Q: The target is a secreted protein with this sequence: MEVSMRSFRSHAFAGALMLMPVSVFAFAPGDDHGIKMAGQGLGQSIPQAQDLSVDPGWLVYGFERDGMDYFQVNDLAGHVHIVIGNAAGTFWVLPAGDPSAKVSLPEQRLPVPAKATRTVVYRAPAFTLVRYASGADVLWAVEAP

The starting binder is: MTFEELERRAAGDPYLLSIVRAVKRAYRAFERAARARDDRLARRRRRQFEELYERLLRILEAR

Folding the sequences together gives this model.
């Protein structure tokens, strides 16, 4: 019955999002080692982290927490849309951002909306993070080679 | 440790529960590859599961 447990709609995060305003921490850490992953700021509207997005309409931040990588996508207004975890090629979705957001993962694919416009927001050798949109019908996708 | 036990340990912590669920999915991906007798994929999925599971156990140990 695991699927039915996952379909429960709890809106606890809507309240949490409204209670997590702008972070008081400053800009990205400024480490000259070329490290693009931040140690703090996961879930924030304006985190102290480098923007990794390849699209001017989106902000993508990388975080390392508990030995895992997290990728957060914000719009330009600072709203968190999705947060995706990755460890050793396994991907999952954190309960942050828009609770109605749909995310297609390599191990759990979802159908792409008909006639969707495809926008790449992050590129890496191991995966690409993509937004598909057809009007109000939006799908985020992790695409691995 | 069983997945039911892991879920109980993660109850009330949505971040930790998301990791537990990811570990379960990684294990199922390994089982599927093993049943399909796809040895290369099964070995890769097993390692992915073991690495994620090890990280989860370290998080639980630190609590």
């Amino acid at each position: 019955m695991e699927v039915s447990m996952r379909s429960f709609r709890s809106h606890a995060f809507a309240g949490a999002l409204m209670l997590m305003p702008v972070s008081v921490f400053a800009f990205a850490p400024g480490d000259d080692h070329g490290i693009k992953m931040a140690g703090q700021g996961l879930g924030q509207s304006i985190p102290q982290a480098q923007d990794l997005s390849v699209d001017p309409g989106w902000l993508v931040y990388g975080f390392e927490r508990d030995g895992m990588d997290y990728f957060q996508v914000n719009d330009l207004a600072g709203h968190v849309h999705i947060v995706i975890g990755n460890a050793a090629g396994t991907f999952w979705v954190l309960p942050a951002g828009d609770p109605s957001a749909k995310v297609s993962l390599p191990e759990q694919r979802l159908p792409v909306p008909a006639k969707a416009t495809r926008t790449v927001v992050y590129r890496a050798p191991a995966f690409t993070l993509v937004r598909y949109a057809s009007g109000a019908d939006v799908l985020w996708a992790v695409e691995a080679p | 440790m069983t997945f039911e036990e892991l879920e109980r340990r993660a109850a009330g912590d949505p971040y930790l529960l998301s990791i537990v669920r990811a570990v379960k999915r990684a294990y199922r991906a390994f089982e599927r590859a093993a049943r399909a007798r796809d040895d290369r994929l099964a070995r890769r999925r097993r390692r992915q599961f073991e690495e994620l599971y090890e990280r989860l156990l370290r998080i639980l140990e630190a609590r």

A: Every structure and outcome here comes from a prediction model, and none is measured in an experiment.

Q: The first trial is L52A, in the binder's third helix, where the leucine rests against the target's M68, T90 and W92. What happens?

A: The modelled interaction gets much weaker. Alanine reaches only T90, probably leaving a gap beside the hydrophobic M68 and W92. Binder R55 gains a hydrogen bond to the target's G67 backbone, but that does not compensate.

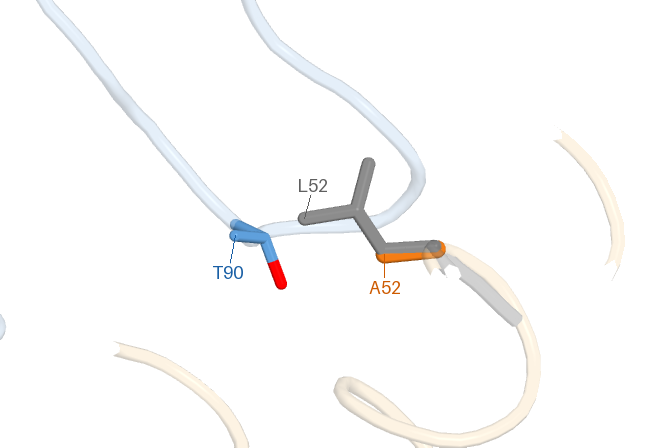
L52A near target T90, with the old side chain in gray, the new one in orange and target residues in blue. Throughout, dashed lines are the polar contacts of just the one model drawn; the description keeps to bonds found in a majority of the models.

Q: What about R55Y, on the same helix? The arginine lies against target M68.

A: It ranks worse than the starting design. Tyrosine touches the target's G67, M68 and A87, and the binder shifts. A rigid ring may fit here less well than a flexible chain, despite the added contacts.

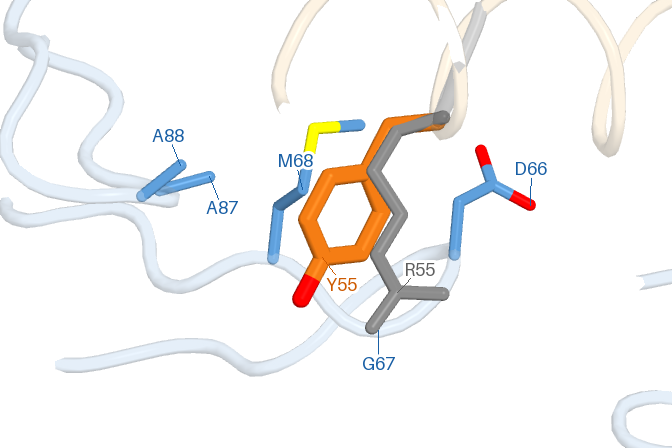
R55Y with target D66, G67, M68, A87 and A88.

Q: And L52N, in place of the leucine that meets target M68, T90 and W92?

A: This is predicted to impair binding. In a shifted pose, asparagine touches target A87 and hydrogen-bonds to its backbone and to T90. Like alanine, it loses M68 and W92, which suggests that polar bonds cannot replace that hydrophobic packing.

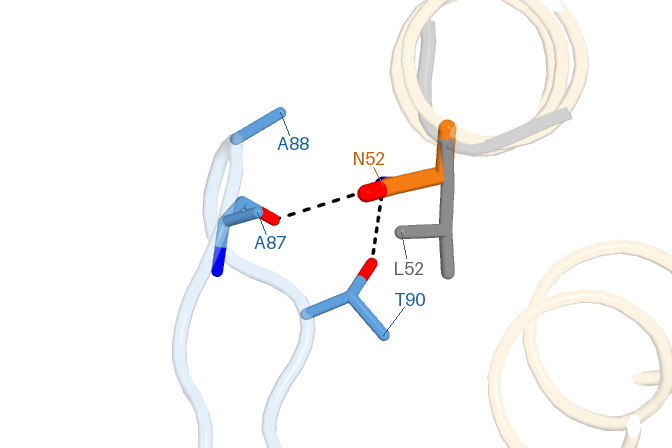
L52N with target A87, A88 and T90.

Q: E54R reverses a charge on the third helix, where the glutamate has no stable contact with the target. How does it fare?

A: It ranks better and becomes the current lead. The arginine has no stable contact either, but the binder repositions and its R55 hydrogen-bonds to the target's G67 backbone. Any benefit seems indirect, perhaps through the pose or overall charge.

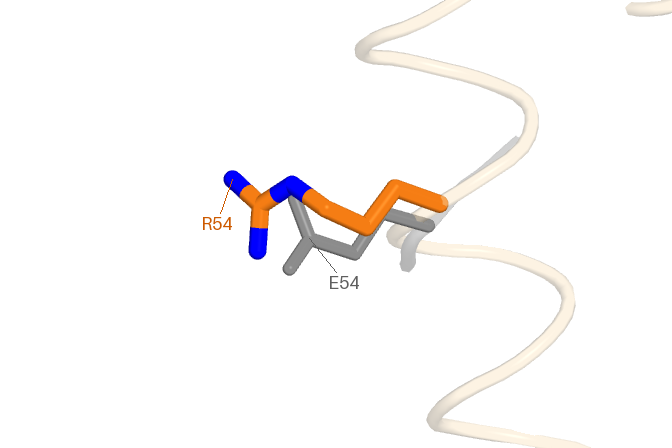
E54R, with no target residue close enough to draw.

Q: With E54R carried forward, binder R55 has that G67 bond and lies against target M68. What does R55V do?

A: The design is far less likely to bind, by the model. Valine keeps M68 but cannot make the hydrogen bond, and as the pose moves, binder L52 loses M68. Arginine's reach and polar tip may help seat the helix.

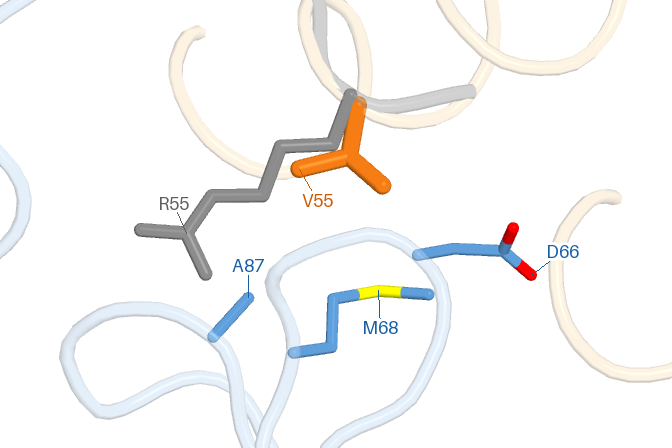
R55V with target D66, M68 and A87.

Q: In the binder's second helix, R25 touches and hydrogen-bonds to target Q108. How does R25F compare?

A: The ranking is about the same, so R25 stays. Phenylalanine lies against target E107 and Q108, while binder R32 gains a salt bridge to E107 and binder Q48 a contact with target A88. These may offset the lost hydrogen bond.

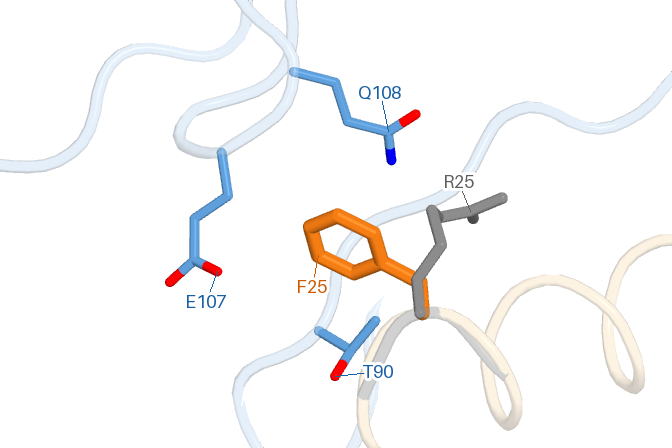
R25F with target T90, E107 and Q108.

Q: Binder I59, in the third helix, sits against target D66. What comes of I59D?

A: It is computed to be strongly unfavorable. The model cannot place the binder with confidence, so there are no new contacts to read. Repulsion between the two aspartates is a plausible cause, as is losing isoleucine's packing.

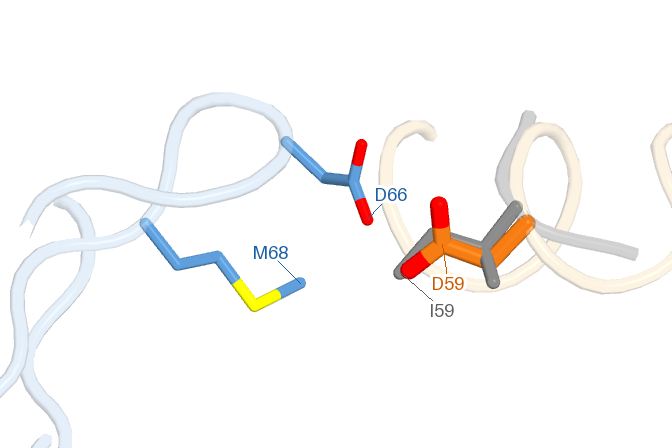
I59D with target D66 and M68.

Q: And R32Q, in the second helix, where the arginine only grazes target E107?

A: Predicted binding is essentially unchanged. Glutamine makes no lasting contact, so the arginine's light touch probably adds little.

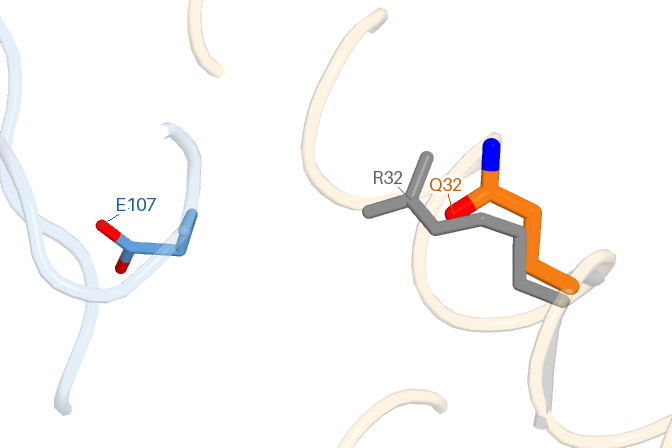
R32Q with target E107.

Q: What if R55W replaces the arginine that bonds to the target's G67 backbone and rests on M68?

A: It ranks far worse. Tryptophan touches G67 and M68 without the hydrogen bond, the binder moves, and its L52 comes away from M68. As with tyrosine, a ring seems a poor substitute for the flexible chain.

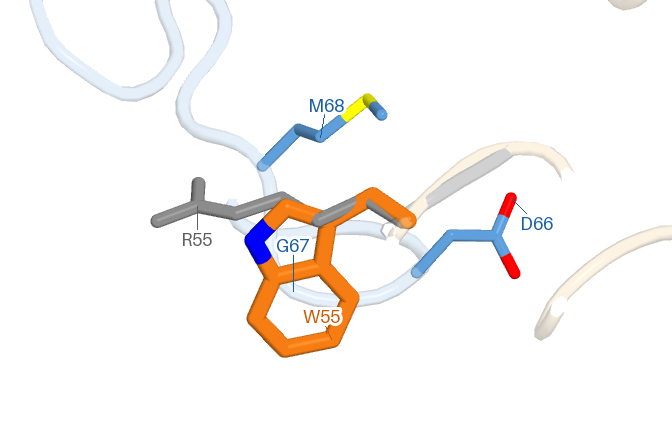
R55W with target D66, G67 and M68.

Q: How about R55I, for that same arginine at target G67 and M68?

A: The model predicts a large loss of binding. Isoleucine keeps only M68, and in the altered pose binder L52 loses M68 and binder P14 loses target P95. Hydrophobic contact alone appears insufficient at this position.

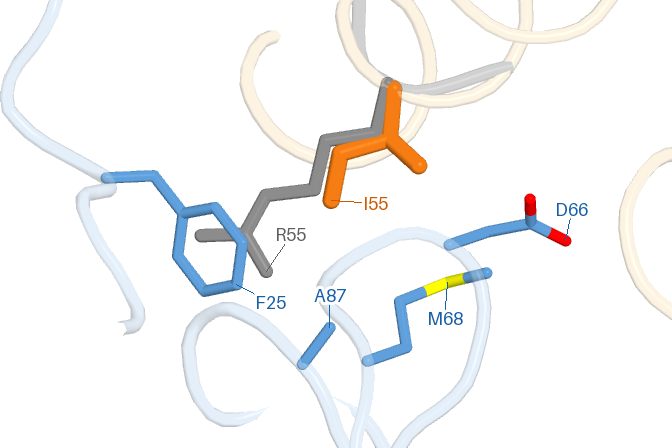
R55I with target F25, D66, M68 and A87.

Q: R32E puts a negative charge where the arginine brushes target E107. What is the result?

A: The modelled interaction holds about level. The pose shifts and glutamate finds no steady partner. Positive, neutral and negative side chains rank alike here, suggesting a peripheral position.

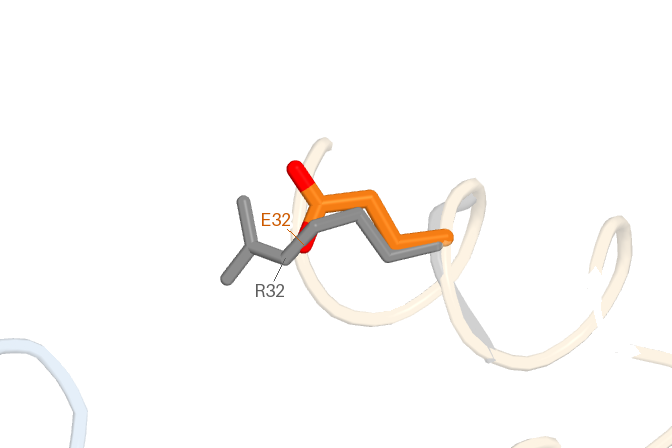
R32E, with no target residue near enough to show.

Q: Binder R45, in the third helix, forms a salt bridge with target E107. What does R45K do?

A: It is predicted to improve binding, and it joins E54R in the current lead. Lysine keeps the same salt bridge, so the contacts do not explain the gain. Its smaller charged tip may simply fit better.

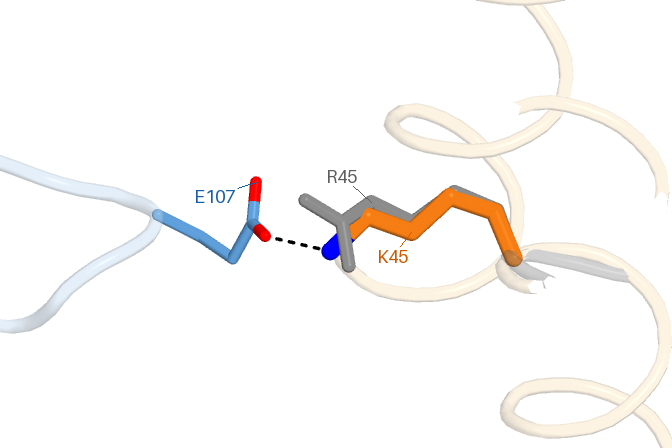
R45K with target E107.

Q: Next is S18A, in the second helix. The serine lightly touches target W92, V93, L94 and P95.

A: The design is about as likely to bind as the current lead, by the model. Alanine skims W92, V93 and L94, and binder R25 gains a hydrogen bond to the target's F91 backbone. The serine hydroxyl seems dispensable, though the mutation is not kept.

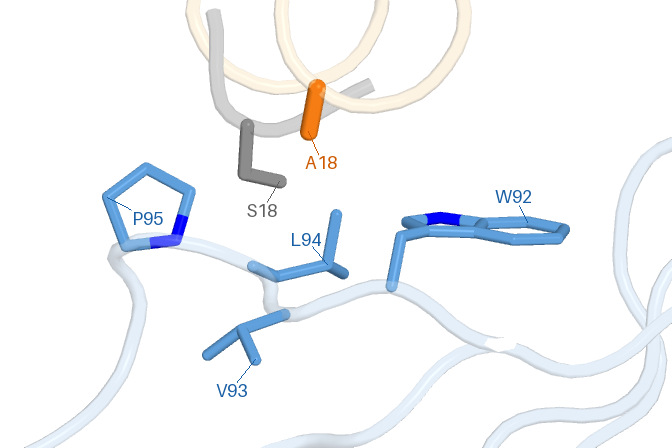
S18A with target W92, V93, L94 and P95.

Q: And A26S, on the same helix, where alanine just reaches target T90?

A: The ranking hardly moves, and A26 stays. Although the pose shifts, serine makes the same faint contact, so either small side chain appears acceptable.

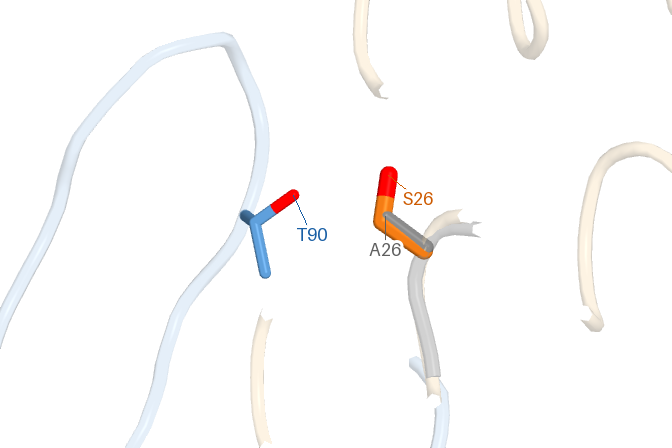
A26S with target T90.

Q: What about R46K, at a third-helix arginine with no consistent target contact?

A: It is computed to be roughly neutral and is not carried forward. Lysine also lacks a partner on the target and preserves the charge, so probably little changes at the interface.

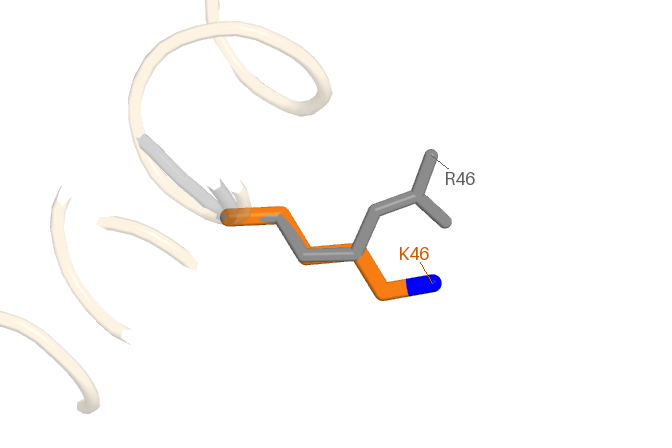
R46K, with no target residue within drawing range.

Q: Binder A22, in the second helix, sits against target W92. How does A22G fare?

A: The modelled interaction weakens sharply. Glycine only grazes target T90 and W92, and new contacts from binder R25 and A29 to target E107 do not make up for it. The methyl group likely fits snugly against the tryptophan, and glycine may also loosen the helix.

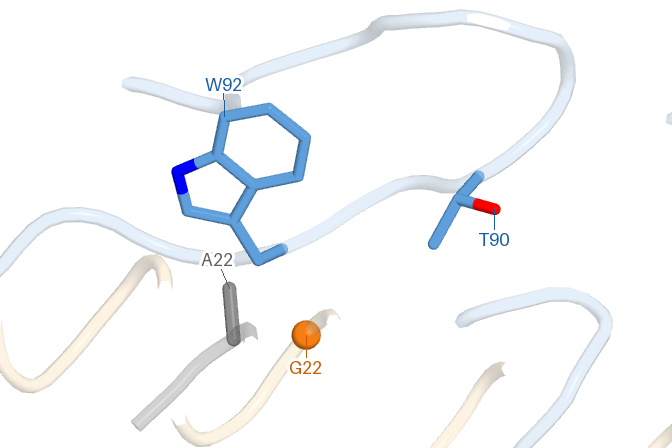
A22G with target T90 and W92.

Q: What does S18Y do, where serine skims the target from W92 through P95?

A: It makes the design much less likely to bind, by the model. Tyrosine rests on P95 alone and the binder is displaced. Since alanine is tolerated, the ring is probably too large for the space.

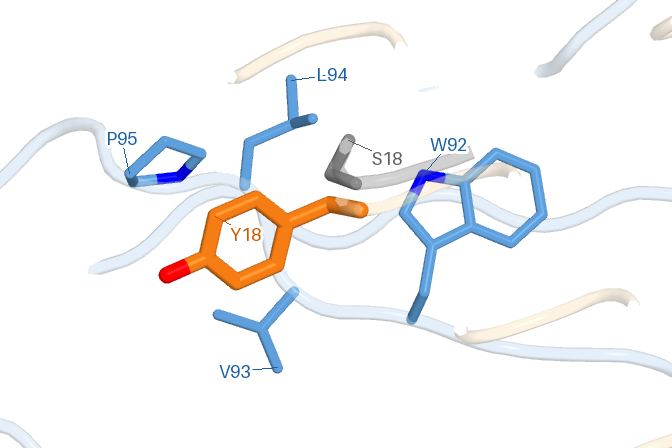
S18Y with target W92, V93, L94 and P95.

Q: And Q48Y, in the third helix, where glutamine lies against the target's loop residues A88 and G89?

A: That ranks worse. Tyrosine touches the same residues, so the contacts offer no clear reason. The slimmer, more flexible glutamine may follow the loop better.

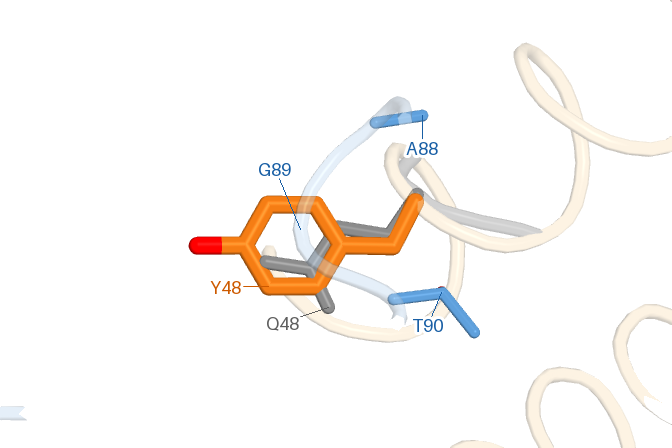
Q48Y with target A88, G89 and T90.

Q: Which design is best overall?

A: It is R45K/E54R, which ranks better than the start and has a confidently predicted interface. Its sequence is: MTFEELERRAAGDPYLLSIVRAVKRAYRAFERAARARDDRLARRKRRQFEELYRRLLRILEAR

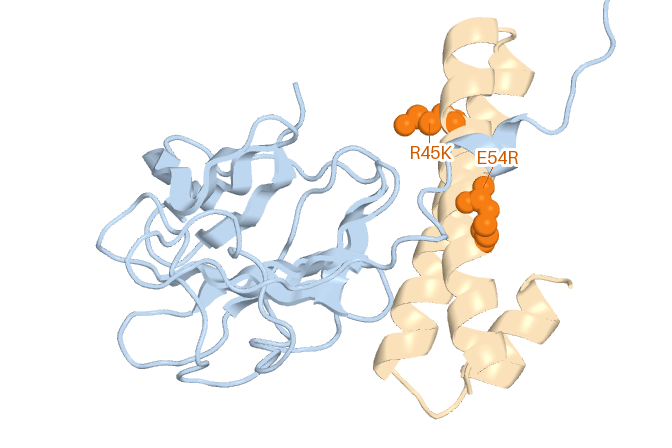
The whole final complex, with the target in pale blue, the binder in pale orange and the R45K/E54R side chains as orange spheres.

Q: What does this target want from a binder?

A: The predictions favor close hydrophobic packing on the target's strand residues M68, T90 and W92, supplied by leucine at binder position 52 and alanine at 22. Binder I19 also covers M68 and W92, while binder Y15 touches the target's R65, Y70 and L94 and hydrogen-bonds to D66 and Y70. Neither is mutated, so their importance is inferred from contacts alone.

Around that core, the model prefers arginine at binder position 55, reaching the target's G67 backbone, and isoleucine at 59, against target D66. It also favors lysine at 45, paired with target E107, glutamine at 48, a small residue at 18 and, without direct contact, arginine at 54. Binder positions 25, 26, 32 and 46 tolerate the mutations tried.

The predictions argue against shrinking binder residues 22 or 52, making 52 polar, placing aspartate at 59, using aromatic or short branched side chains at 55, and putting tyrosine at 18 or 48.